# Substitutions at a helical binder interface on a DUF2442 protein

A phenylalanine on one strand of the target is the most distinctive feature of this site: it is the only aromatic side chain that the starting binder touches, and it sits among aliphatic and charged neighbours. The target is a DUF2442 domain-containing protein from Pseudomonadota, and the sequence shown may be one domain of it. The binder is an 86-residue minibinder. All structures and all changes in binding described here are computed, not measured in a laboratory.

Target sequence: MFYIKTIEPNAANYSIKITFSDNVTIIADFKELLEKGVMIALKNPATFNQVQIGHKGRSILWPEQDIDFCADSLRLKFYSSQAA

Starting binder sequence: MSAKELAEEFLREYGAAKTPEEAFGIIDRYARKMAELPELRAISASLSFFNNVKAEGIGKGIVSFAEMRESGEDEVYRIRKFIRRQ

Here is the predicted structure of the unmutated complex.
Amino acid sequence: MFYIKTIEPNAANYSIKITFSDNVTIIADFKELLEKGVMIALKNPATFNQVQIGHKGRSILWPEQDIDFCADSLRLKFYSSQAA
Amino acid sequence: MSAKELAEEFLREYGAAKTPEEAFGIIDRYARKMAELPELRAISASLSFFNNVKAEGIGKGIVSFAEMRESGEDEVYRIRKFIRRQ
Repeated sequence: MFYIKTIEPNAANYSIKITFSDNVTIIADFKELLEKGVMIALKNPATFNQVQIGHKGRSILWPEQDIDFCADSLRLKFYSSQAA
Repeated sequence: MSAKELAEEFLREYGAAKTPEEAFGIIDRYARKMAELPELRAISASLSFFNNVKAEGIGKGIVSFAEMRESGEDEVYRIRKFIRRQ
């Protein structure tokens, strides 16, 4: 199980830099996810930037929209997509 | 069916799944139903993302079903929180 230590949203390109407690960093790219349904609300930069670290570092969430993504799933999808 | 009842039904069915294929089918089916209810659209999106990522990980042999279930407890926690708020 992975635990999130810090997050750094970038609404200019709809990505979130996520650092885990083991110091691995990923870039979670939300561009595709934001094209559908409830996720469209996150295209507003002010809304996108409100992302928070969830309970015990196990997720990220947008509390106003009740949108949340599991840390392990984010890491599995986006790990090693960036240069070291 | 109310949003509360649909969420409770999902938790019961998902908790009873015995194989990854059963779990994937249950998640997909309920995510589709949940997407039709405004109160559950966010949960639907999260479940769909979870299901797609875990199916790929299991297919590649980098995630076991036990690991999927462990990660899935965070989704269960969130859905229980939703149910409690109703």

That phenylalanine is target Phe69. Binder helix 3 covers it with Phe49, which also reaches target Leu33, Ser73, Leu74 and Lys77. Nearby, binder Val53 packs against target Ser73, Leu76 and Lys77. Binder helix 4 supplies polar contacts: Arg78 pairs with target Asp68, Asp74 with target Arg58, and Arg85 with target Asp66. The starting design is the first incumbent, meaning the best design so far, and each new design is compared with the incumbent of its moment.

## F49Q and S71V

This design combines F49Q on helix 3 with S71V on helix 4, and its predicted binding is far weaker than the incumbent's, which stays. Phe49 fills the greasy patch around target Phe69, while Ser71 hydrogen-bonds to target Asp72. The model finds no settled placement for the variant. Polar glutamine probably suits the patch poorly, and valine cannot hydrogen-bond through its side chain, but the two effects are not separated.

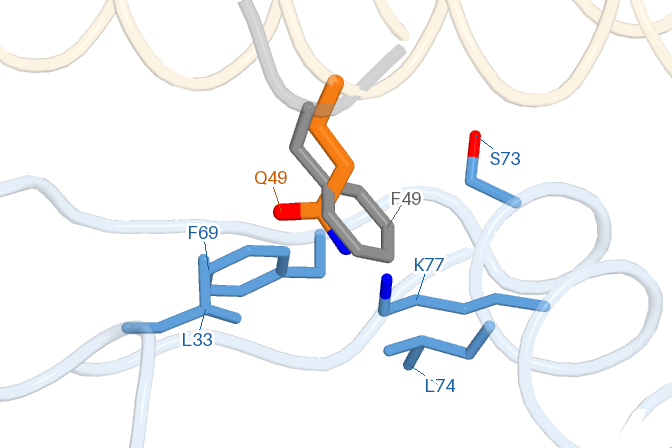
F49Q, with the old side chain in gray, the new one in orange and target residues Leu33, Phe69, Ser73, Leu74 and Lys77 in blue. Each close-up shows one of several predicted models, with close polar atoms joined by dashes; the description keeps to bonds found in a majority of the models.

## A42Y, F49M and Y77V

Three substitutions come together here: A42Y and F49M on helix 3, and Y77V on helix 4. The design is far less likely to bind, by the model, and is not carried forward. In the incumbent, Ala42 packs on target Ile67, and Tyr77 has no steady target contact. The variant has no reliable pose. Methionine is greasy but not aromatic, which may matter beside Phe69, though any of the three changes could contribute.

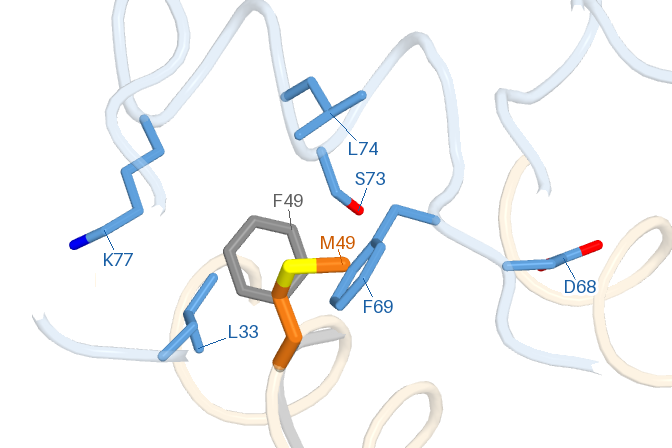
F49M laid onto the earlier design's pose, with target residues Leu33, Asp68, Phe69, Ser73, Leu74 and Lys77.

## F50L, E70A and R78L

F50L, E70A and R78L together give a design that is far inferior by the score, so the incumbent holds. Phe50 only grazes target Ser73, and Glu70 packs on target Met1. Arg78 does more: it forms a salt bridge with target Asp68 and hydrogen-bonds to the backbone of Asp66 and Asp68. Uncharged leucine can do neither, a likely but unisolated cause.

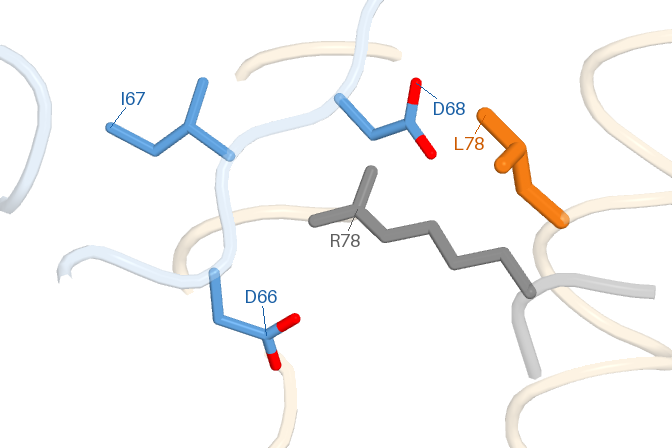
R78L, with target residues Asp66, Ile67 and Asp68.

## A42V and R85K

A42V on helix 3 is paired with R85K on helix 4, and the pair is predicted to diminish binding greatly; the incumbent remains. Ala42 packs on target Ile67, and Arg85 forms a salt bridge with target Asp66. Both replacements look conservative, since valine stays apolar and lysine stays positively charged. The contacts therefore do not explain the size of the drop.

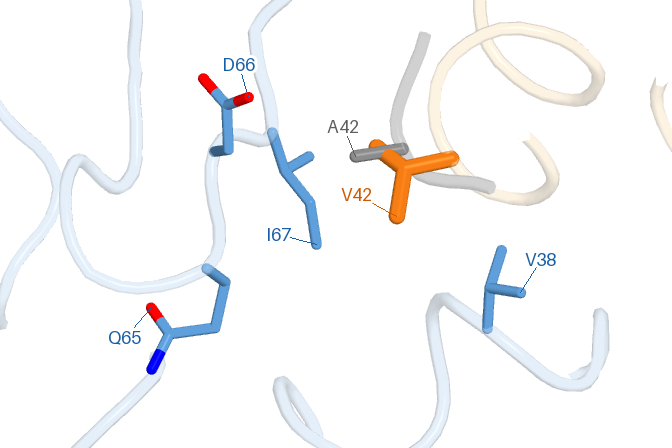
A42V, with target residues Val38, Gln65, Asp66 and Ile67.

## D74V

D74V, made alone on helix 4, leaves predicted binding far weaker, and the incumbent is kept. Asp74 packs on target Arg58 and forms a salt bridge with it. Uncharged valine cannot keep that pairing, which may be why the model no longer places the binder with confidence.

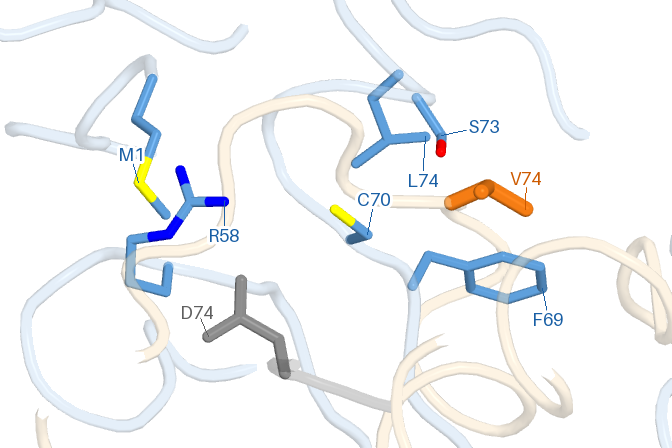
D74V laid onto the earlier design's pose, with target residues Met1, Arg58, Phe69, Cys70, Ser73 and Leu74.

## R41K

R41K on helix 3 leaves predicted binding about level with the incumbent, which is retained. Arg41 only brushes target Val38, whereas Lys41 packs on it, and binder Ala42 gains a contact with target Asp66. The swap keeps the positive charge, which fits the small effect.

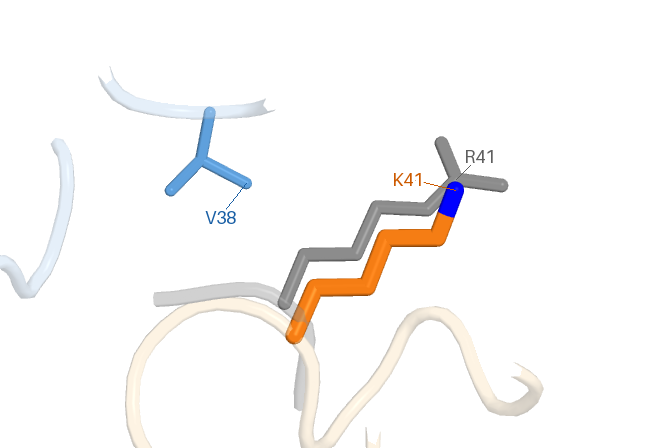
R41K, with target residue Val38.

## A45F and G57S

With A45F and G57S, both on helix 3, the design is superior by the score and becomes the incumbent. Ala45 barely meets target Val38, but Phe45 packs on target Leu33, Val38, Met39 and Phe69. Ser57 adds only a glancing contact with target Leu76. Arg78 also gains a salt bridge with target Asp66. The larger apolar surface at 45 probably helps, although G57S is not tested apart from it.

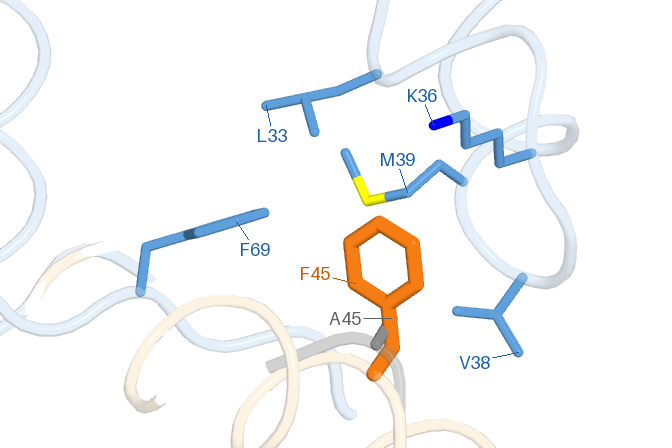
A45F, with target residues Leu33, Lys36, Val38, Met39 and Phe69.

## K54F

K54F, a single change on helix 3, is predicted to boost binding by a large margin, and it is carried forward. Lys54 already packs on target Leu76, and Phe54 keeps the same partner. The gain therefore probably reflects the kind of contact: an apolar ring should suit leucine better than a charged chain does.

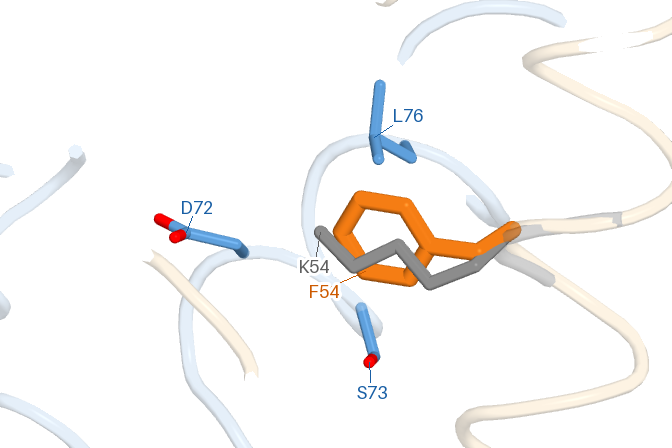
K54F, with target residues Asp72, Ser73 and Leu76.

## F50Q and E70W

F50Q on helix 3 and E70W on helix 4 make a design far less likely to bind, by the model, so the incumbent stands. Phe50 still has only a slight contact with target Ser73, and Glu70 packs on target Met1. No dependable pose emerges, and these modest contacts do not account for so large a loss.

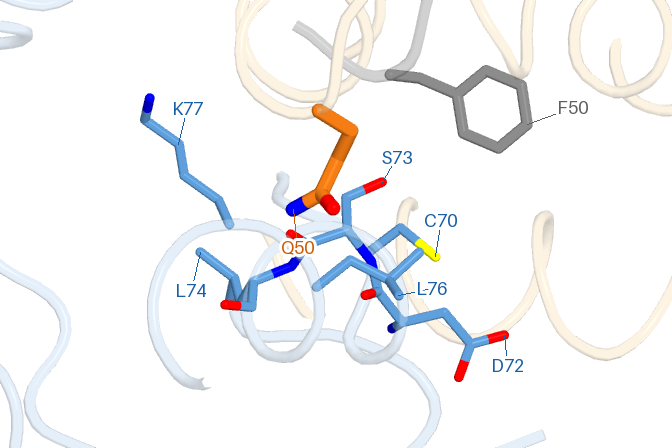
F50Q laid onto the earlier design's pose, with target residues Cys70, Asp72, Ser73, Leu74, Leu76 and Lys77.

## D74V on the newer incumbent

D74V returns by itself, now alongside Phe45, Phe54 and Ser57, and predicted binding is again far weaker; the incumbent is unchanged. Asp74 still holds its salt bridge with target Arg58 before the substitution. The repeated loss is consistent with a role for that charge pairing in this setting.

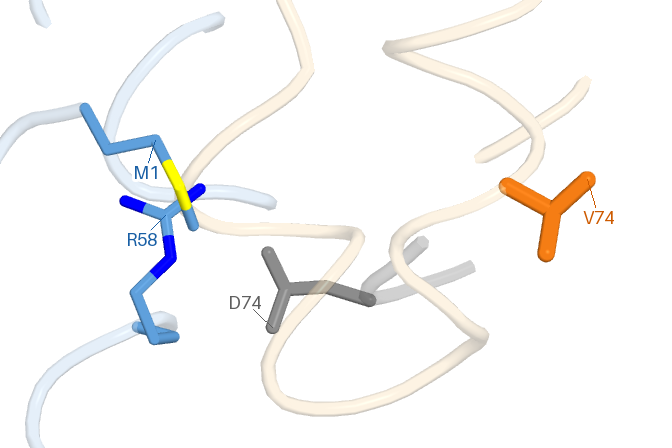
D74V laid onto the earlier design's pose, with target residues Met1 and Arg58.

## E75H

E75H on helix 4 gives stronger predicted binding and a new incumbent. Glu75 sits close to target Asp68, negative beside negative. His75 removes that clash of charge and lightly touches target Cys70, while Phe54 gains a contact with target Asp72. Relief from repulsion is the likely reason.

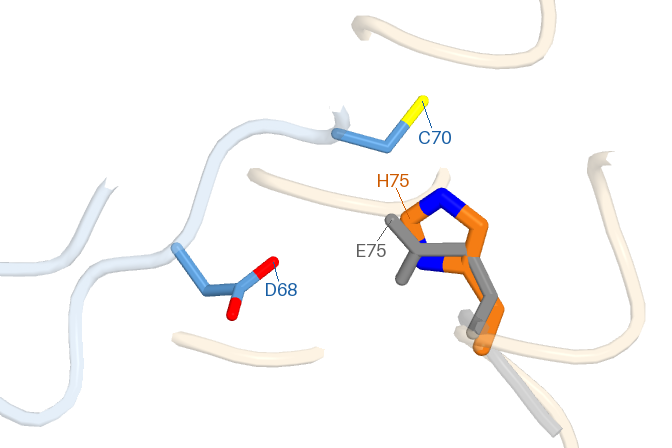
E75H, with target residues Asp68 and Cys70.

## A42P, I62E and D74V

A42P on helix 3, I62E in the loop and D74V on helix 4 arrive together, and the design is more likely to bind, by the model; it becomes the incumbent. Pro42 packs on target Val38 as well as Asp66, and Glu62 merely grazes target Ser80. Val74 loses the salt bridge but packs on target Arg58 and Cys70, and His75 and Phe50 now pack on Cys70 too. This apolar contact may compensate for the lost charge pairing. Which companion change makes D74V tolerable, including the earlier E75H, is not resolved.

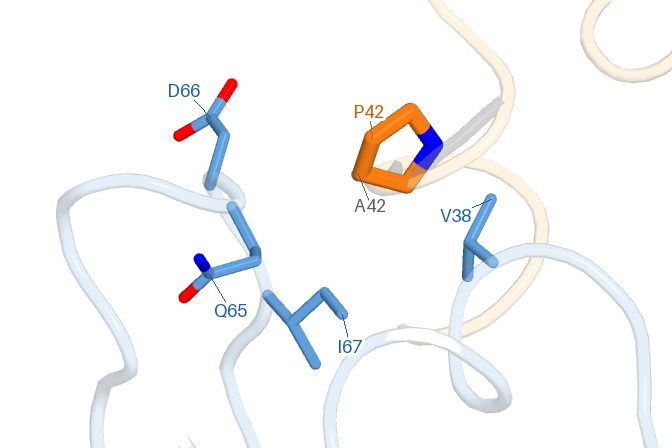
A42P, with target residues Val38, Gln65, Asp66 and Ile67.

## F49L and S71N

F49L with S71N is far inferior by the score and is set aside. Phe49 still spans target Leu33, Phe69, Ser73, Leu74 and Lys77, and Ser71 still hydrogen-bonds to target Asp72. Leucine is apolar but lacks an aromatic ring, a plausible handicap here, though S71N may share the blame.

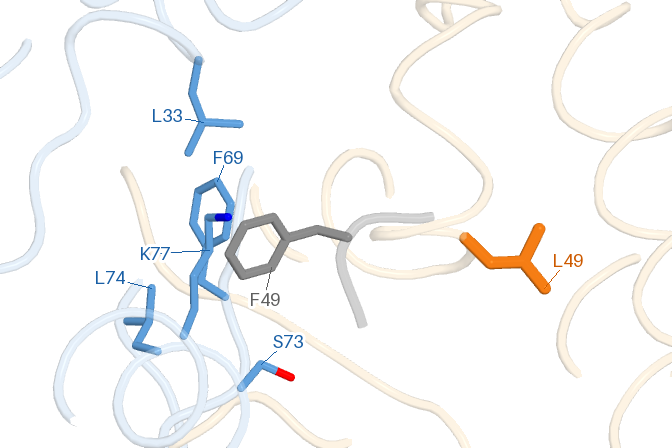
F49L laid onto the earlier design's pose, with target residues Leu33, Phe69, Ser73, Leu74 and Lys77.

## F45I, V63I and H75Y

F45I, V63I and H75Y are made together, and predicted binding is weaker, though not drastically; the incumbent stays. Ile45 keeps target Lys36 and Met39 but loses Leu33, Val38 and Phe69. Ile63 still packs on target Leu76, and Tyr75 adds a hydrogen bond to the backbone of Cys70. The smaller contact at 45 may cost something, but the trio hides each share.

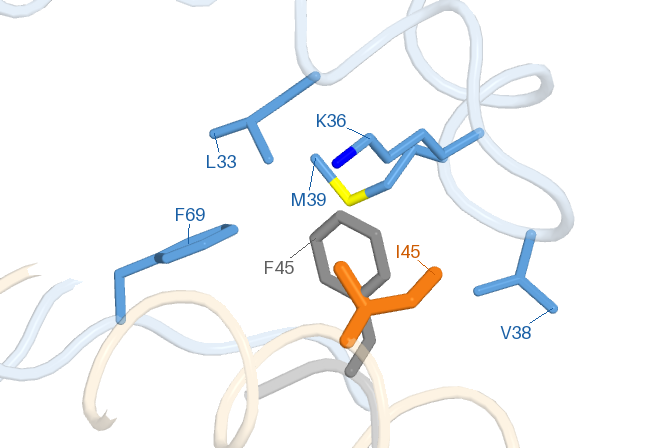
F45I, with target residues Leu33, Lys36, Val38, Met39 and Phe69.

## F45V

F45V alone is about as likely to bind as the incumbent, by the model, and is not adopted. Val45 keeps only target Val38 and Met39. Elsewhere, Arg41 gains Val38 and Pro42 trades Val38 for Ile67, shifts that may offset the loss. A smaller apolar residue at 45 is thus not clearly harmful by itself.

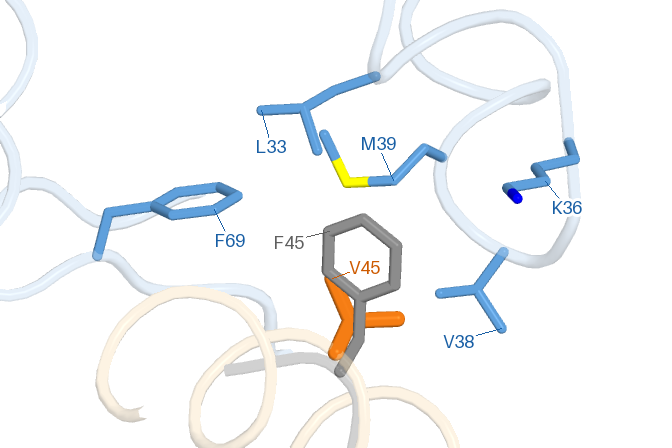
F45V, with target residues Leu33, Lys36, Val38, Met39 and Phe69.

## F49L, S71Q and R78K

F49L, S71Q and R78K together are predicted to diminish binding severely, and the incumbent remains. Arg78 now forms salt bridges with both target Asp66 and Asp68. Lysine keeps the positive charge, so charge alone does not explain the result, and the loss of the aromatic ring at 49 is again a candidate.

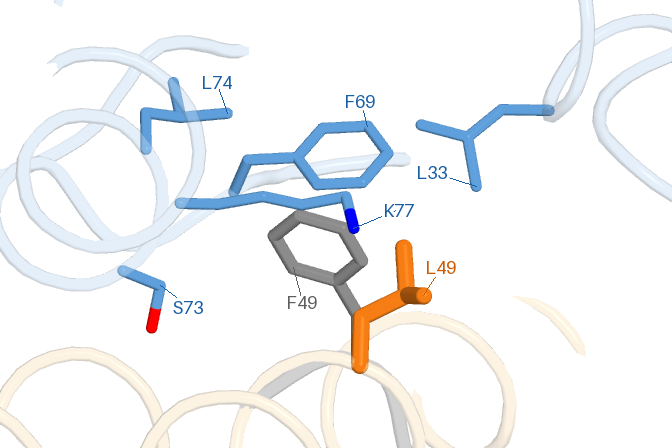
F49L laid onto the earlier design's pose, with target residues Leu33, Phe69, Ser73, Leu74 and Lys77.

## F45Y and E62Q

F45Y and E62Q leave predicted binding essentially unchanged, so the incumbent is kept. Tyr45 still packs on target Val38, Met39 and Phe69, retaining its aromatic ring. Gln62 loses the faint touch on target Ser80, apparently at little cost.

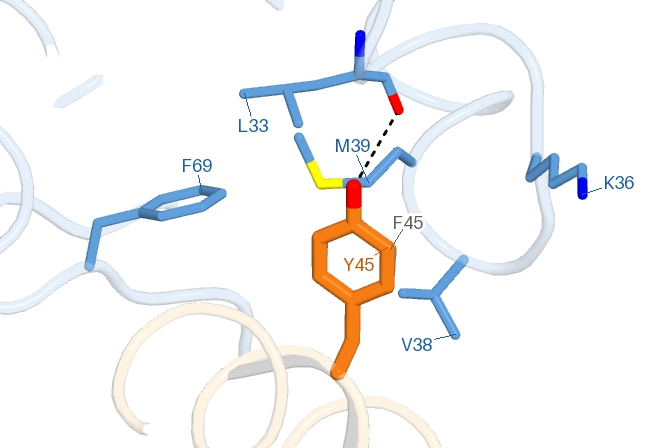
F45Y, with target residues Leu33, Lys36, Val38, Met39 and Phe69.

## The best design

The overall best is the design that gained A42P, I62E and D74V, on top of A45F, G57S, K54F and E75H. Its predicted binding is far stronger than the starting design's, with a confident modelled interface.

Final binder sequence: MSAKELAEEFLREYGAAKTPEEAFGIIDRYARKMAELPELRPISFSLSFFNNVFAESIGKGEVSFAEMRESGEVHVYRIRKFIRRQ

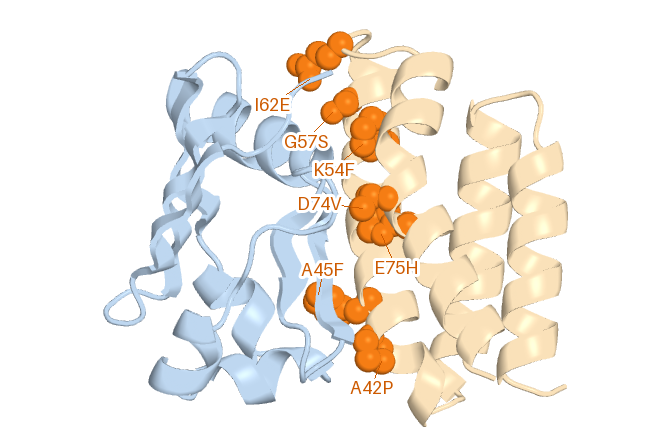
The whole final complex, with the target in pale blue, the binder in pale orange and the side chains that differ from the start as orange spheres.

## What this target wants from a binder

The predictions favor an apolar helix 3 laid over target Leu33, Val38, Phe69 and Leu76. Position 49 appears to want phenylalanine: glutamine, methionine and leucine all accompany large predicted losses, though never alone. Position 54 offers the clearest lesson, since phenylalanine in place of lysine helps greatly by itself. Position 45 favors apolar or aromatic bulk but is forgiving, with valine, and tyrosine alongside E62Q, holding level.

On helix 4, the predictions favor keeping Arg78 near target Asp66 and Asp68, and Ser71 near Asp72, although changes at both were tested only in combinations. Position 75 is better without a negative charge facing Asp68. Position 74 depends on its surroundings: aspartate pairs with target Arg58, and valine fails alone twice yet sits in the best design. What to avoid, then, is a polar residue against the Phe69 patch, a negative charge beside Asp68, and the assumption that a substitution will behave the same way in every background.